A glutamine on a helix near the end of the chain sits in the middle of this binding site, with two acidic residues on one side and an isoleucine on the other. The target is a Fic family toxin component of a toxin-antitoxin system from Eubacteriales, and the binder is a nanobody of 113 residues.

Target sequence: MLDSALANPFQSFGDEELYPSIQAKAAQLCFGIVKNHPMVDGNKRLGTHVMLVFLALNGYELSYTQKELSGTILDLASGKIGAEDMLQWIISHQK

Starting nanobody: QVQLQESGGGLVQPGGSLRLSCAASGTDFSKNLMGWYRQAPGKERELVASITSRGSTNYAESVEGRFTISRDNVKNTLYLQMNSLKPEDTAMYYCRDYYSGSWGQGTQVTVSS

Folding the sequences together gives this model.
């Protein structure tokens, strides 16, 4: 399950990527890891960390409070929001 | 290939209103996160508003309460209603499709007395 969550954002159909933008990939990474085991705090932390490192490695920094981030990740884990909502959060918090 | 065509820009006086449109083709518009950006002379492009496929909106603090983003998934068109316009809203306005990462060509909005 974790291996699938890490691979899914980079999947393609023919010559087209399923998630072409860096922000879309980052959102999908976070979503896939968090959704895999949503009731385990370790997976929330892992999903968050992987997302932030991936964005940073690709030149994108975010501006947020820990309360904003924690709240959004909790909503993601509980199923209140999905990957598109996470993507929206990322683009809204880009420096 | 995704194509985005902005329209509706123009010259308005402070306090005026404009409605921008962005016609999309070559994409499954109804499933895409869409956004409006703007770029003032000498500044970086900044996010103004975004809207999810299901209609959930987010706004930059500088425009909240004055601008409204909306979408028509039948016409594959993104809108930005801009009210109470200020000189600092002067910029080239771009729509963006976050699924493909594509940008439009832009439409100029100028707010001047």
């Amino acid at each position: 399950m974790l291996d699938s969550a890490l691979a899914n954002p980079f999947q393609s159909f023919g010559d087209e990527e399923l998630y072409p933008s860096i922000q879309a990939k980052a959102a999908q990474l976070c979503f896939g890891i968090v959704k895999n085991h949503p009731m385990v705090d370790g997976n929330k932390r892992l999903g968050t960390h992987v997302m932030l490192v991936f964005l940073a490695l690709n030149g994108y920094e975010l501006s947020y409070t820990q309360k904003e981030l924690s709240g959004t990740i909790l909503d993601l884990a509980s199923g209140k929001i999905g990957a598109e909502d996470m993507l929206q959060w990322i683009i809204s918090h880009q420096k | 290939q995704v194509q985005l065509q902005e329209s509706g820009g123009g010259l308005v006086q402070p306090g005026g209103s404009l409605r921008l449109s962005c016609a999309a083709s070559g994409t499954d518009f109804s499933k895409n996160l869409m956004g409006w950006y703007r770029q003032a002379p000498g500044k970086e492009r900044e996010l103004v508003a975004s809207i999810t496929s299901r209609g959930s909106t987010n706004y930059a603090e500088s425009v909240e309460g004055r601008f409204t983003i909306s979408r028509d998934n039948v016409k594959n068109t993104l809108y930005l209603q801009m009210n109470s316009l200020k000189p600092e809203d002067t910029a080239m306005y771009y729509c963006r499709d976050y699924y493909s990462g594509s940008w439009g060509q832009g439409t100029q909005v100028t707010v001047s007395s």

Nothing here is measured in a lab: all structures and outcomes are computed predictions. Residues are numbered sequentially along each chain, not by an antibody scheme.

The glutamine is target Gln88. In the starting model, the binder's CDR2 hydrogen-bonds to it and reaches target Glu84, Asp85 and Ser92. Binder Leu33 in CDR1 and Leu47 in the framework rest on the same helix, while Tyr98 in CDR3 spans target Ile91 and a loop residue, Ser21. Each variant is made from the current lead, initially this design, and every mutation is in the binder.

Q: Is the Thr52Asp + Ser53Glu variant an improvement over the current lead?

A: No, it is predicted to be a large step backward. In CDR2, Thr52 lies against target Glu84 and Gln88, and Ser53 hydrogen-bonds to Glu84. The variant has no reliable modelled pose. Two new carboxylates beside target Glu84 and Asp85 probably cause repulsion, though neither mutation is tested alone.

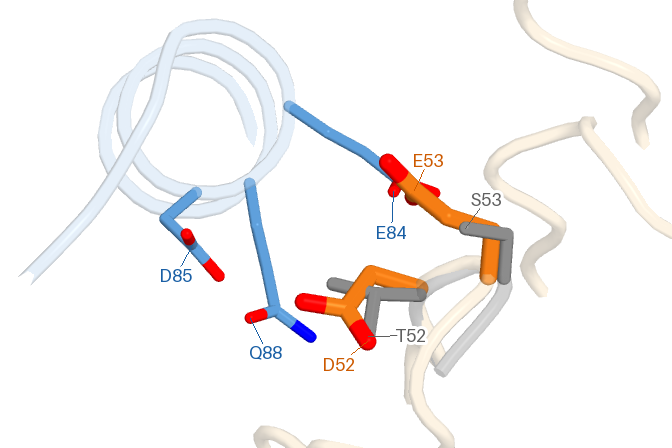
Thr52Asp + Ser53Glu laid onto the earlier pose by target Glu84, Asp85 and Gln88, with old side chains gray, new ones orange and target residues blue. Dashes in these pictures mark polar contacts in a single prediction; some don't hold up in repeat predictions, and the text doesn't count them.

Q: Does Ser50Glu + Arg54Tyr do anything to binding at all?

A: Yes, it greatly weakens predicted binding. In CDR2, Ser50 hydrogen-bonds to target Gln88, and Arg54 forms a salt bridge with target Asp85. With both replaced, the nanobody cannot be placed with confidence. Adding a negative charge and removing a positive one plausibly suits this acidic helix poorly, but their shares cannot be separated.

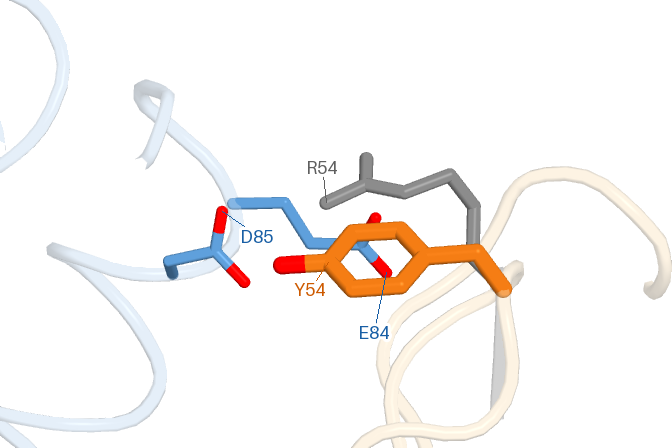
Arg54Tyr laid onto the earlier pose, with target Glu84 and Asp85.

Q: Compared with the current lead, has Asn32His + Ser100Ile improved binding?

A: Yes, predicted binding has improved, and this variant becomes the current lead. Position 32 in CDR1 only grazes target Glu84, before and after. In CDR3, Ser100 has no lasting contact, whereas Ile100 brushes target Glu17 and Tyr19. Such light contacts do little to explain the gain, and either mutation could be responsible.

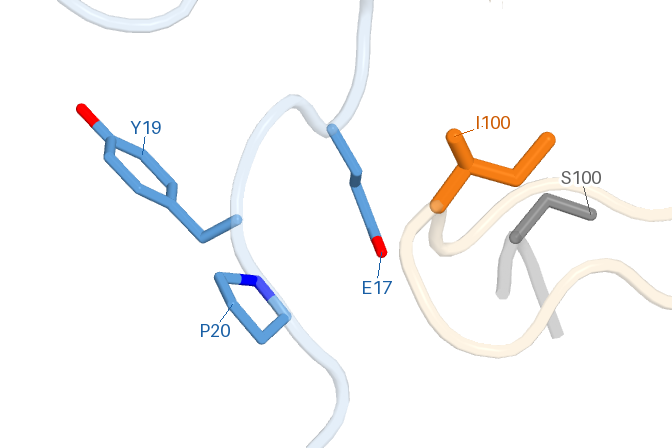
Ser100Ile beside target Glu17, Tyr19 and Pro20.

Q: Is the Leu33Ala variant an improvement over the current lead?

A: No, the prediction is a major setback. Binder Leu33 packs against target Leu87, Gln88 and Ile91 and has a backbone hydrogen bond with Glu84. With alanine, no convincing complex emerges. Alanine keeps the same backbone, so the likely cause is the loss of a side chain long enough to cover this largely nonpolar patch.

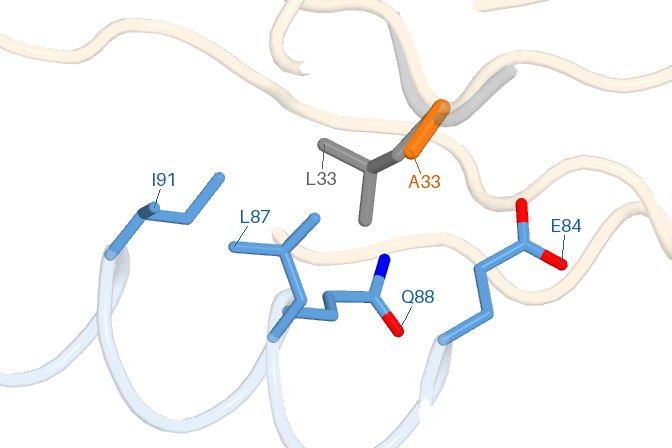
Leu33Ala laid onto the earlier pose, with target Glu84, Leu87, Gln88 and Ile91.

Q: Does Leu33Ala + Ser56Arg have any effect on binding?

A: Yes, computed binding is far weaker. The same leucine is shortened, while Ser56 in CDR2, which has a backbone hydrogen bond with target Gln88, becomes arginine. Again there is no dependable pose. Leu33Ala alone is enough for such a loss, so all that can be said of the arginine is that it fails to compensate.

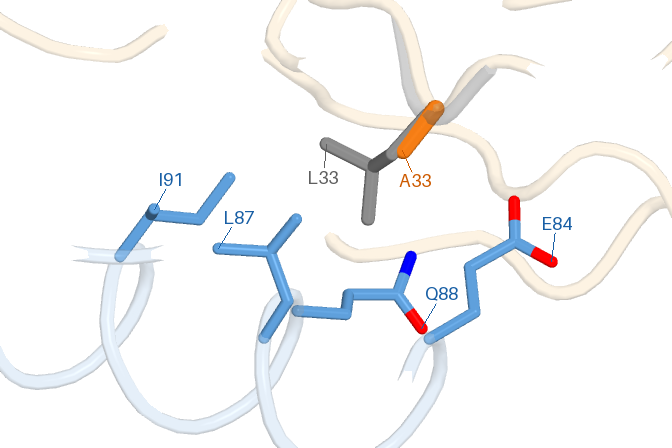
Leu33Ala from the double variant, overlaid on the earlier pose near target Glu84, Leu87, Gln88 and Ile91.

Q: Set against the current lead, has the Ser50Asn version improved binding?

A: No, predicted binding has declined. Binder Ser50 hydrogen-bonds to target Gln88 in a way that involves both side chains and backbone. Asn50 still bonds to Gln88, but the backbone interaction disappears. Serine's short hydroxyl seems to fit a geometry that the longer amide cannot reproduce.

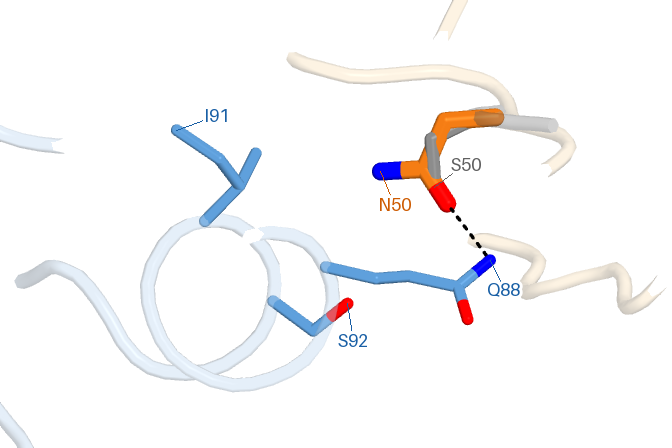
Ser50Asn with target Gln88, Ile91 and Ser92.

Q: Is the Tyr98Leu variant an improvement over the current lead?

A: Yes, it is a large predicted improvement and becomes the current lead. Binder Tyr98 rests on target Leu87 and Ile91 and pairs backbone to backbone with Ser21. Leu98 keeps the Ile91 contact and a backbone hydrogen bond to Ser21, while the backbone pairing passes to binder Tyr99. A smaller, branched hydrophobic side chain may let CDR3 settle better against the target loop while still covering the isoleucine.

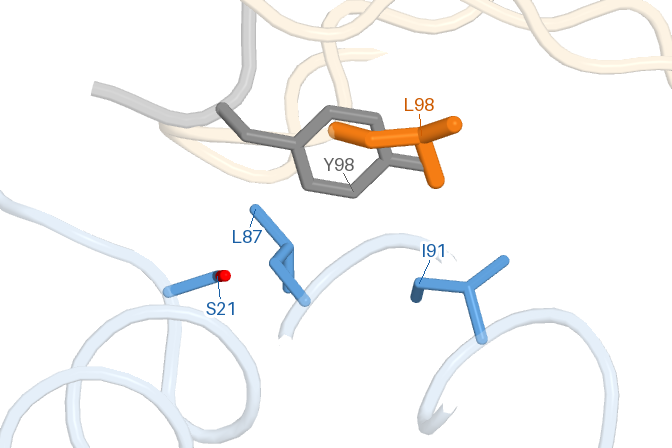
Tyr98Leu among target Ser21, Leu87 and Ile91.

Q: Does Asp28Val + Ser56Lys do anything to binding at all?

A: Not really, it is predicted to be neutral, and the current lead stays. In CDR1, Val28 leans on target Glu17, where Asp28 has no steady partner. In CDR2, Lys56 keeps the backbone hydrogen bond with target Gln88 and adds a salt bridge to Asp85. The new contacts bring no net benefit, perhaps because surface charges are already well served by water.

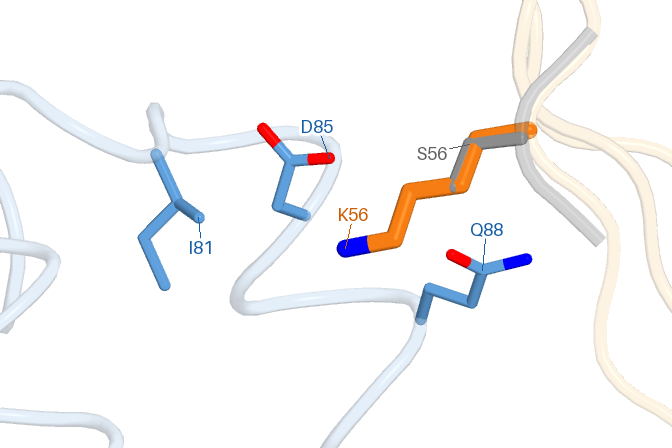
Ser56Lys near target Ile81, Asp85 and Gln88.

Q: Compared with the current lead, has His32Arg improved binding?

A: No, modelled binding has declined. Histidine and arginine at this CDR1 position both make only glancing contact with target Glu84, so the contacts leave the loss unexplained. A positive charge placed near an acid does not necessarily form a salt bridge.

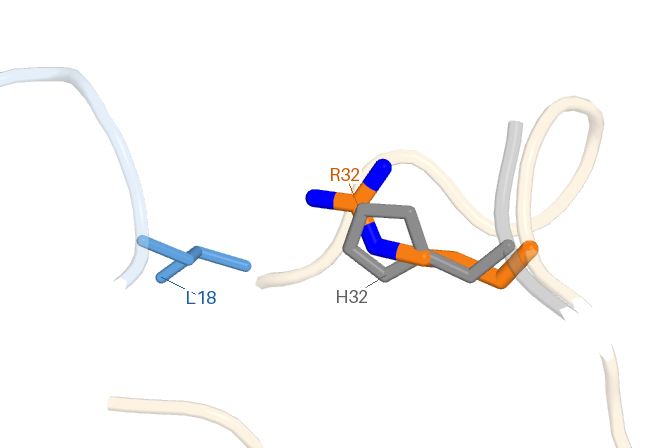
His32Arg with target Leu18.

Q: Is the Gly101Asn variant an improvement over the current lead?

A: No, it is predicted to be on par and is not kept. Gly101 in CDR3 skims target Ser21, and Asn101 packs against it. The closer contact may bury too little surface to matter.

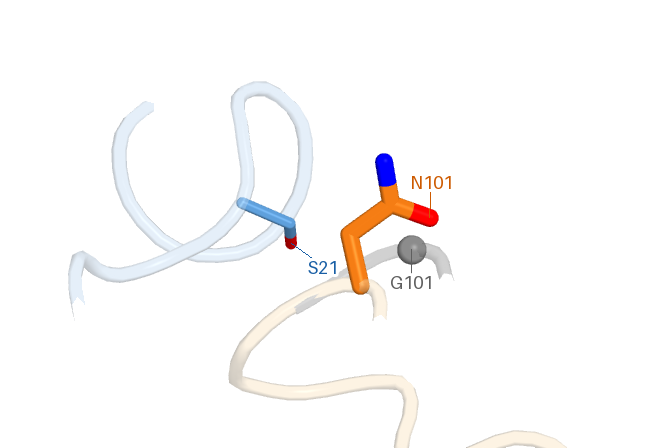
Gly101Asn beside target Ser21.

Q: Does Ile100Thr make any difference to binding?

A: Not really, the computed effect is neutral, and isoleucine stays. Binder Ile100 lightly touches the target loop from Leu18 to Ser21, and Thr100 does the same from Tyr19 to Ser21. That a smaller, more polar residue serves equally well suggests that little depends on hydrophobic burial here.

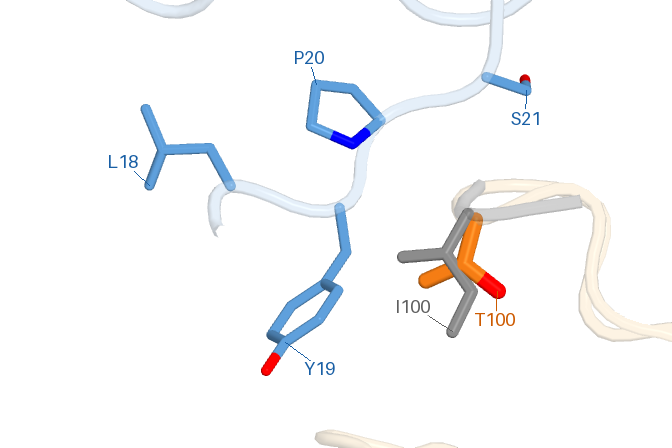
Ile100Thr along target Leu18, Tyr19, Pro20 and Ser21.

Q: Relative to the current lead, has the Tyr99Leu version improved binding?

A: No, binding is predicted to decline. Tyr99 in CDR3 lies on target Pro20 and Ala24 while its backbone bonds to Ser21. Leu99 retains the hydrogen bonds but loses the packing. Aromatic rings often stack well on proline, and leucine probably lacks the reach and flat face to do this job.

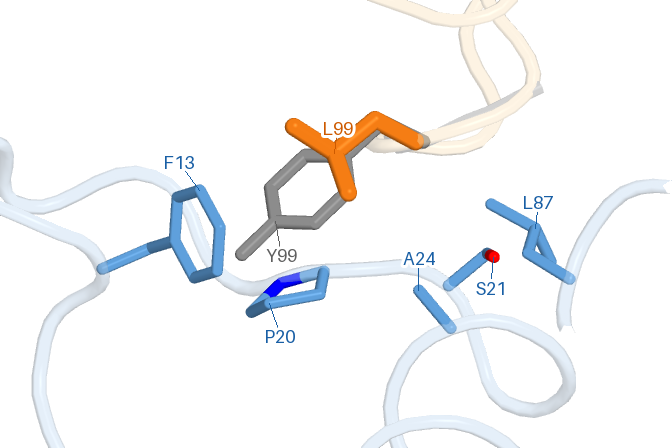
Tyr99Leu with target Phe13, Pro20, Ser21, Ala24 and Leu87.

Q: Is the Asn58Leu variant an improvement over the current lead?

A: No, it comes out level in the prediction and is left behind. Leu58 in CDR2 still packs against target Gln88 but gives up asparagine's hydrogen bond to Ser92. Elsewhere, binder Leu47 gains contact with target Ser92 and binder Tyr99 with target Phe13, while binder Arg54 loses its salt bridge to target Asp85. These changes may cancel, or each may be minor.

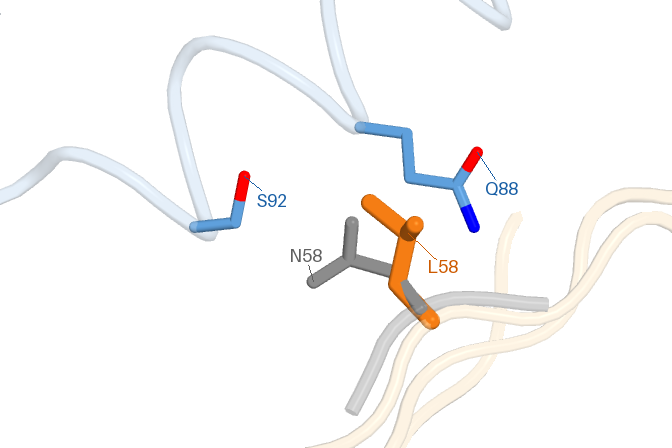
Asn58Leu next to target Gln88 and Ser92.

Q: Does Thr57Leu do anything to binding at all?

A: Not really, it is modelled as neutral, so threonine stays. Either side chain at this CDR2 position scarcely meets target Gln88. The salt bridge from binder Arg54 to target Asp85 again disappears without evident cost, suggesting that this particular pairing contributes little.

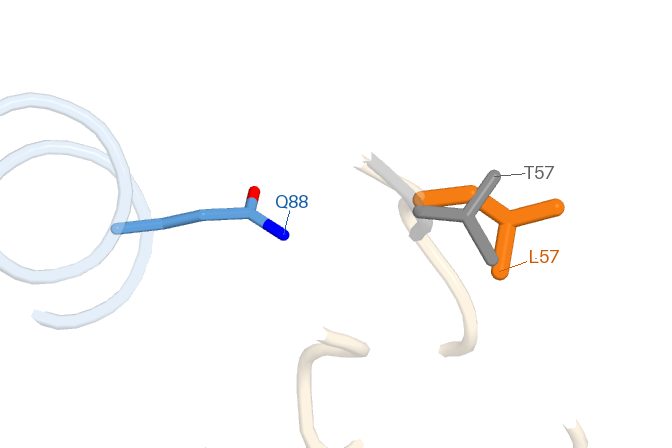
Thr57Leu near target Gln88.

Q: Compared with the current lead, has Ile100Leu improved binding?

A: No, predicted binding is on a par, and the current lead is unchanged. Binder Leu100 brushes target Glu17 instead of Leu18 and keeps faint contact with Tyr19, Pro20 and Ser21. Together with the threonine result, this points to a tolerant position at the rim of the interface.

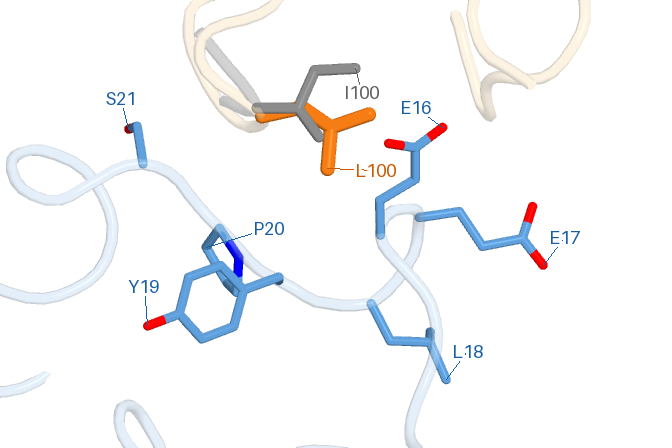
Ile100Leu along the target stretch from Glu16 to Ser21.

Q: Is the Leu98Thr variant an improvement over the current lead?

A: No, it is a predicted step backward. Binder Thr98 keeps the backbone hydrogen bond to target Ser21 and the packing against Ile91, and binder Leu33 even gains packing against target Glu84. The contacts alone do not explain the loss. Threonine, being shorter and partly polar, may cover the isoleucine less well than leucine does.

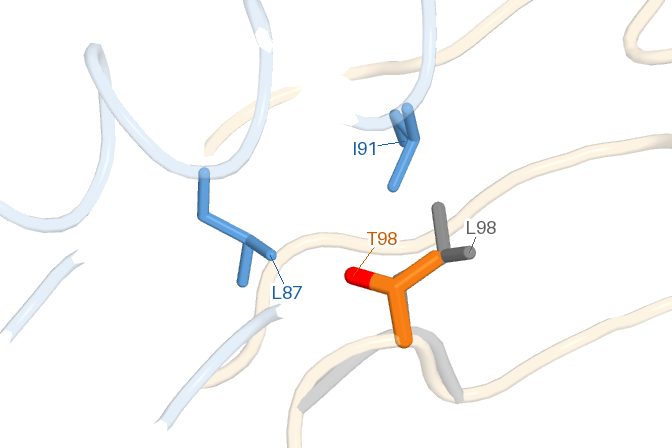
Leu98Thr facing target Leu87 and Ile91.

Q: Does Leu98Phe + Tyr99Lys have any effect on binding?

A: Yes, it sharply weakens predicted binding, leaving no trustworthy pose. It replaces both the leucine on target Ile91 and the tyrosine on target Pro20 and Ala24. Restoring a ring at binder position 98 and removing one at 99 each run against earlier results, so both may contribute, but neither is isolated here.

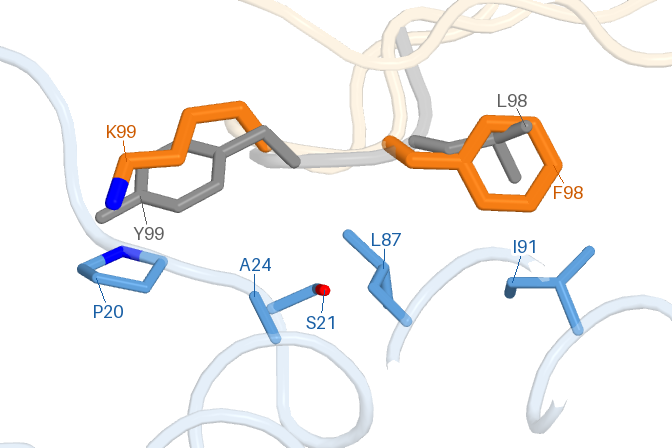
Leu98Phe + Tyr99Lys laid onto the earlier pose, with target Pro20, Ser21, Ala24, Leu87 and Ile91.

Q: Set against the current lead, has the Lys31His version improved binding?

A: No, binding is expected to be about the same, and lysine stays. Both residues at this CDR1 position only graze target Glu84. The lysine makes no salt bridge there, which may be why its charge is dispensable.

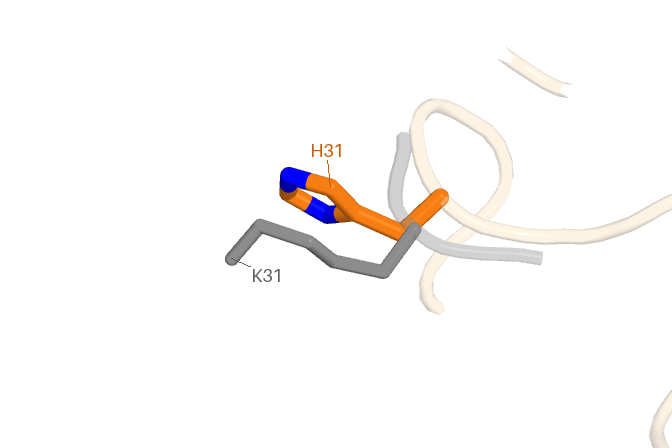
Lys31His, with no target residue close enough to be drawn.

The best design overall carries Asn32His + Tyr98Leu + Ser100Ile. It has a confidently modelled interface and is predicted to bind far better than the starting nanobody.

Final sequence: QVQLQESGGGLVQPGGSLRLSCAASGTDFSKHLMGWYRQAPGKERELVASITSRGSTNYAESVEGRFTISRDNVKNTLYLQMNSLKPEDTAMYYCRDLYIGSWGQGTQVTVSS

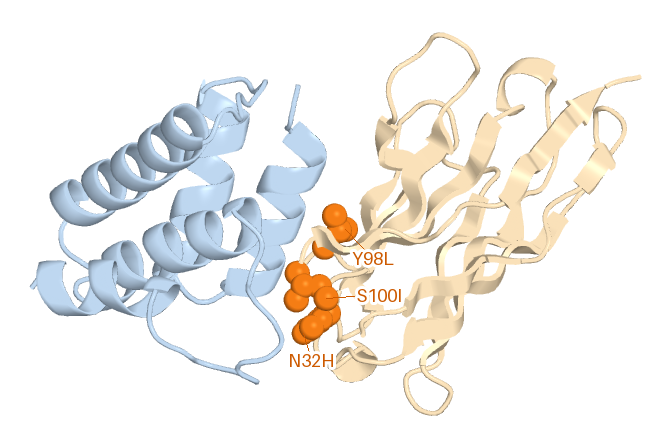
The whole final complex, with the target pale blue, the binder pale orange and the side chains that differ from the start as orange spheres.

The predictions favor a binder that holds both the target helix around Gln88 and the loop around Ser21. On the helix's nonpolar patch, they favor leucine at binder position 33, against target Leu87 and Gln88, and leucine at 98, against target Ile91. Alanine appears too small at 33, and at 98 both tyrosine and threonine fare worse. On the loop, they favor tyrosine at binder position 99, with its ring on target Pro20 and Ala24 and its backbone paired with Ser21.

In CDR2, the predictions favor keeping the small polar residues Ser50, Thr52 and Ser53 against target Gln88 and Glu84, although only Ser50 is tested alone. Acidic replacements in this stretch look best avoided, since both double variants that carry them fare far worse, and asparagine at 50 and arginine at 32 are also disfavored. Binder positions 28, 31, 56, 57, 58, 100 and 101 accept certain substitutions with little predicted effect, even when a contact is added. Predicted binding to this target appears to depend more on the size and shape of the central side chains than on extra contacts around the edge.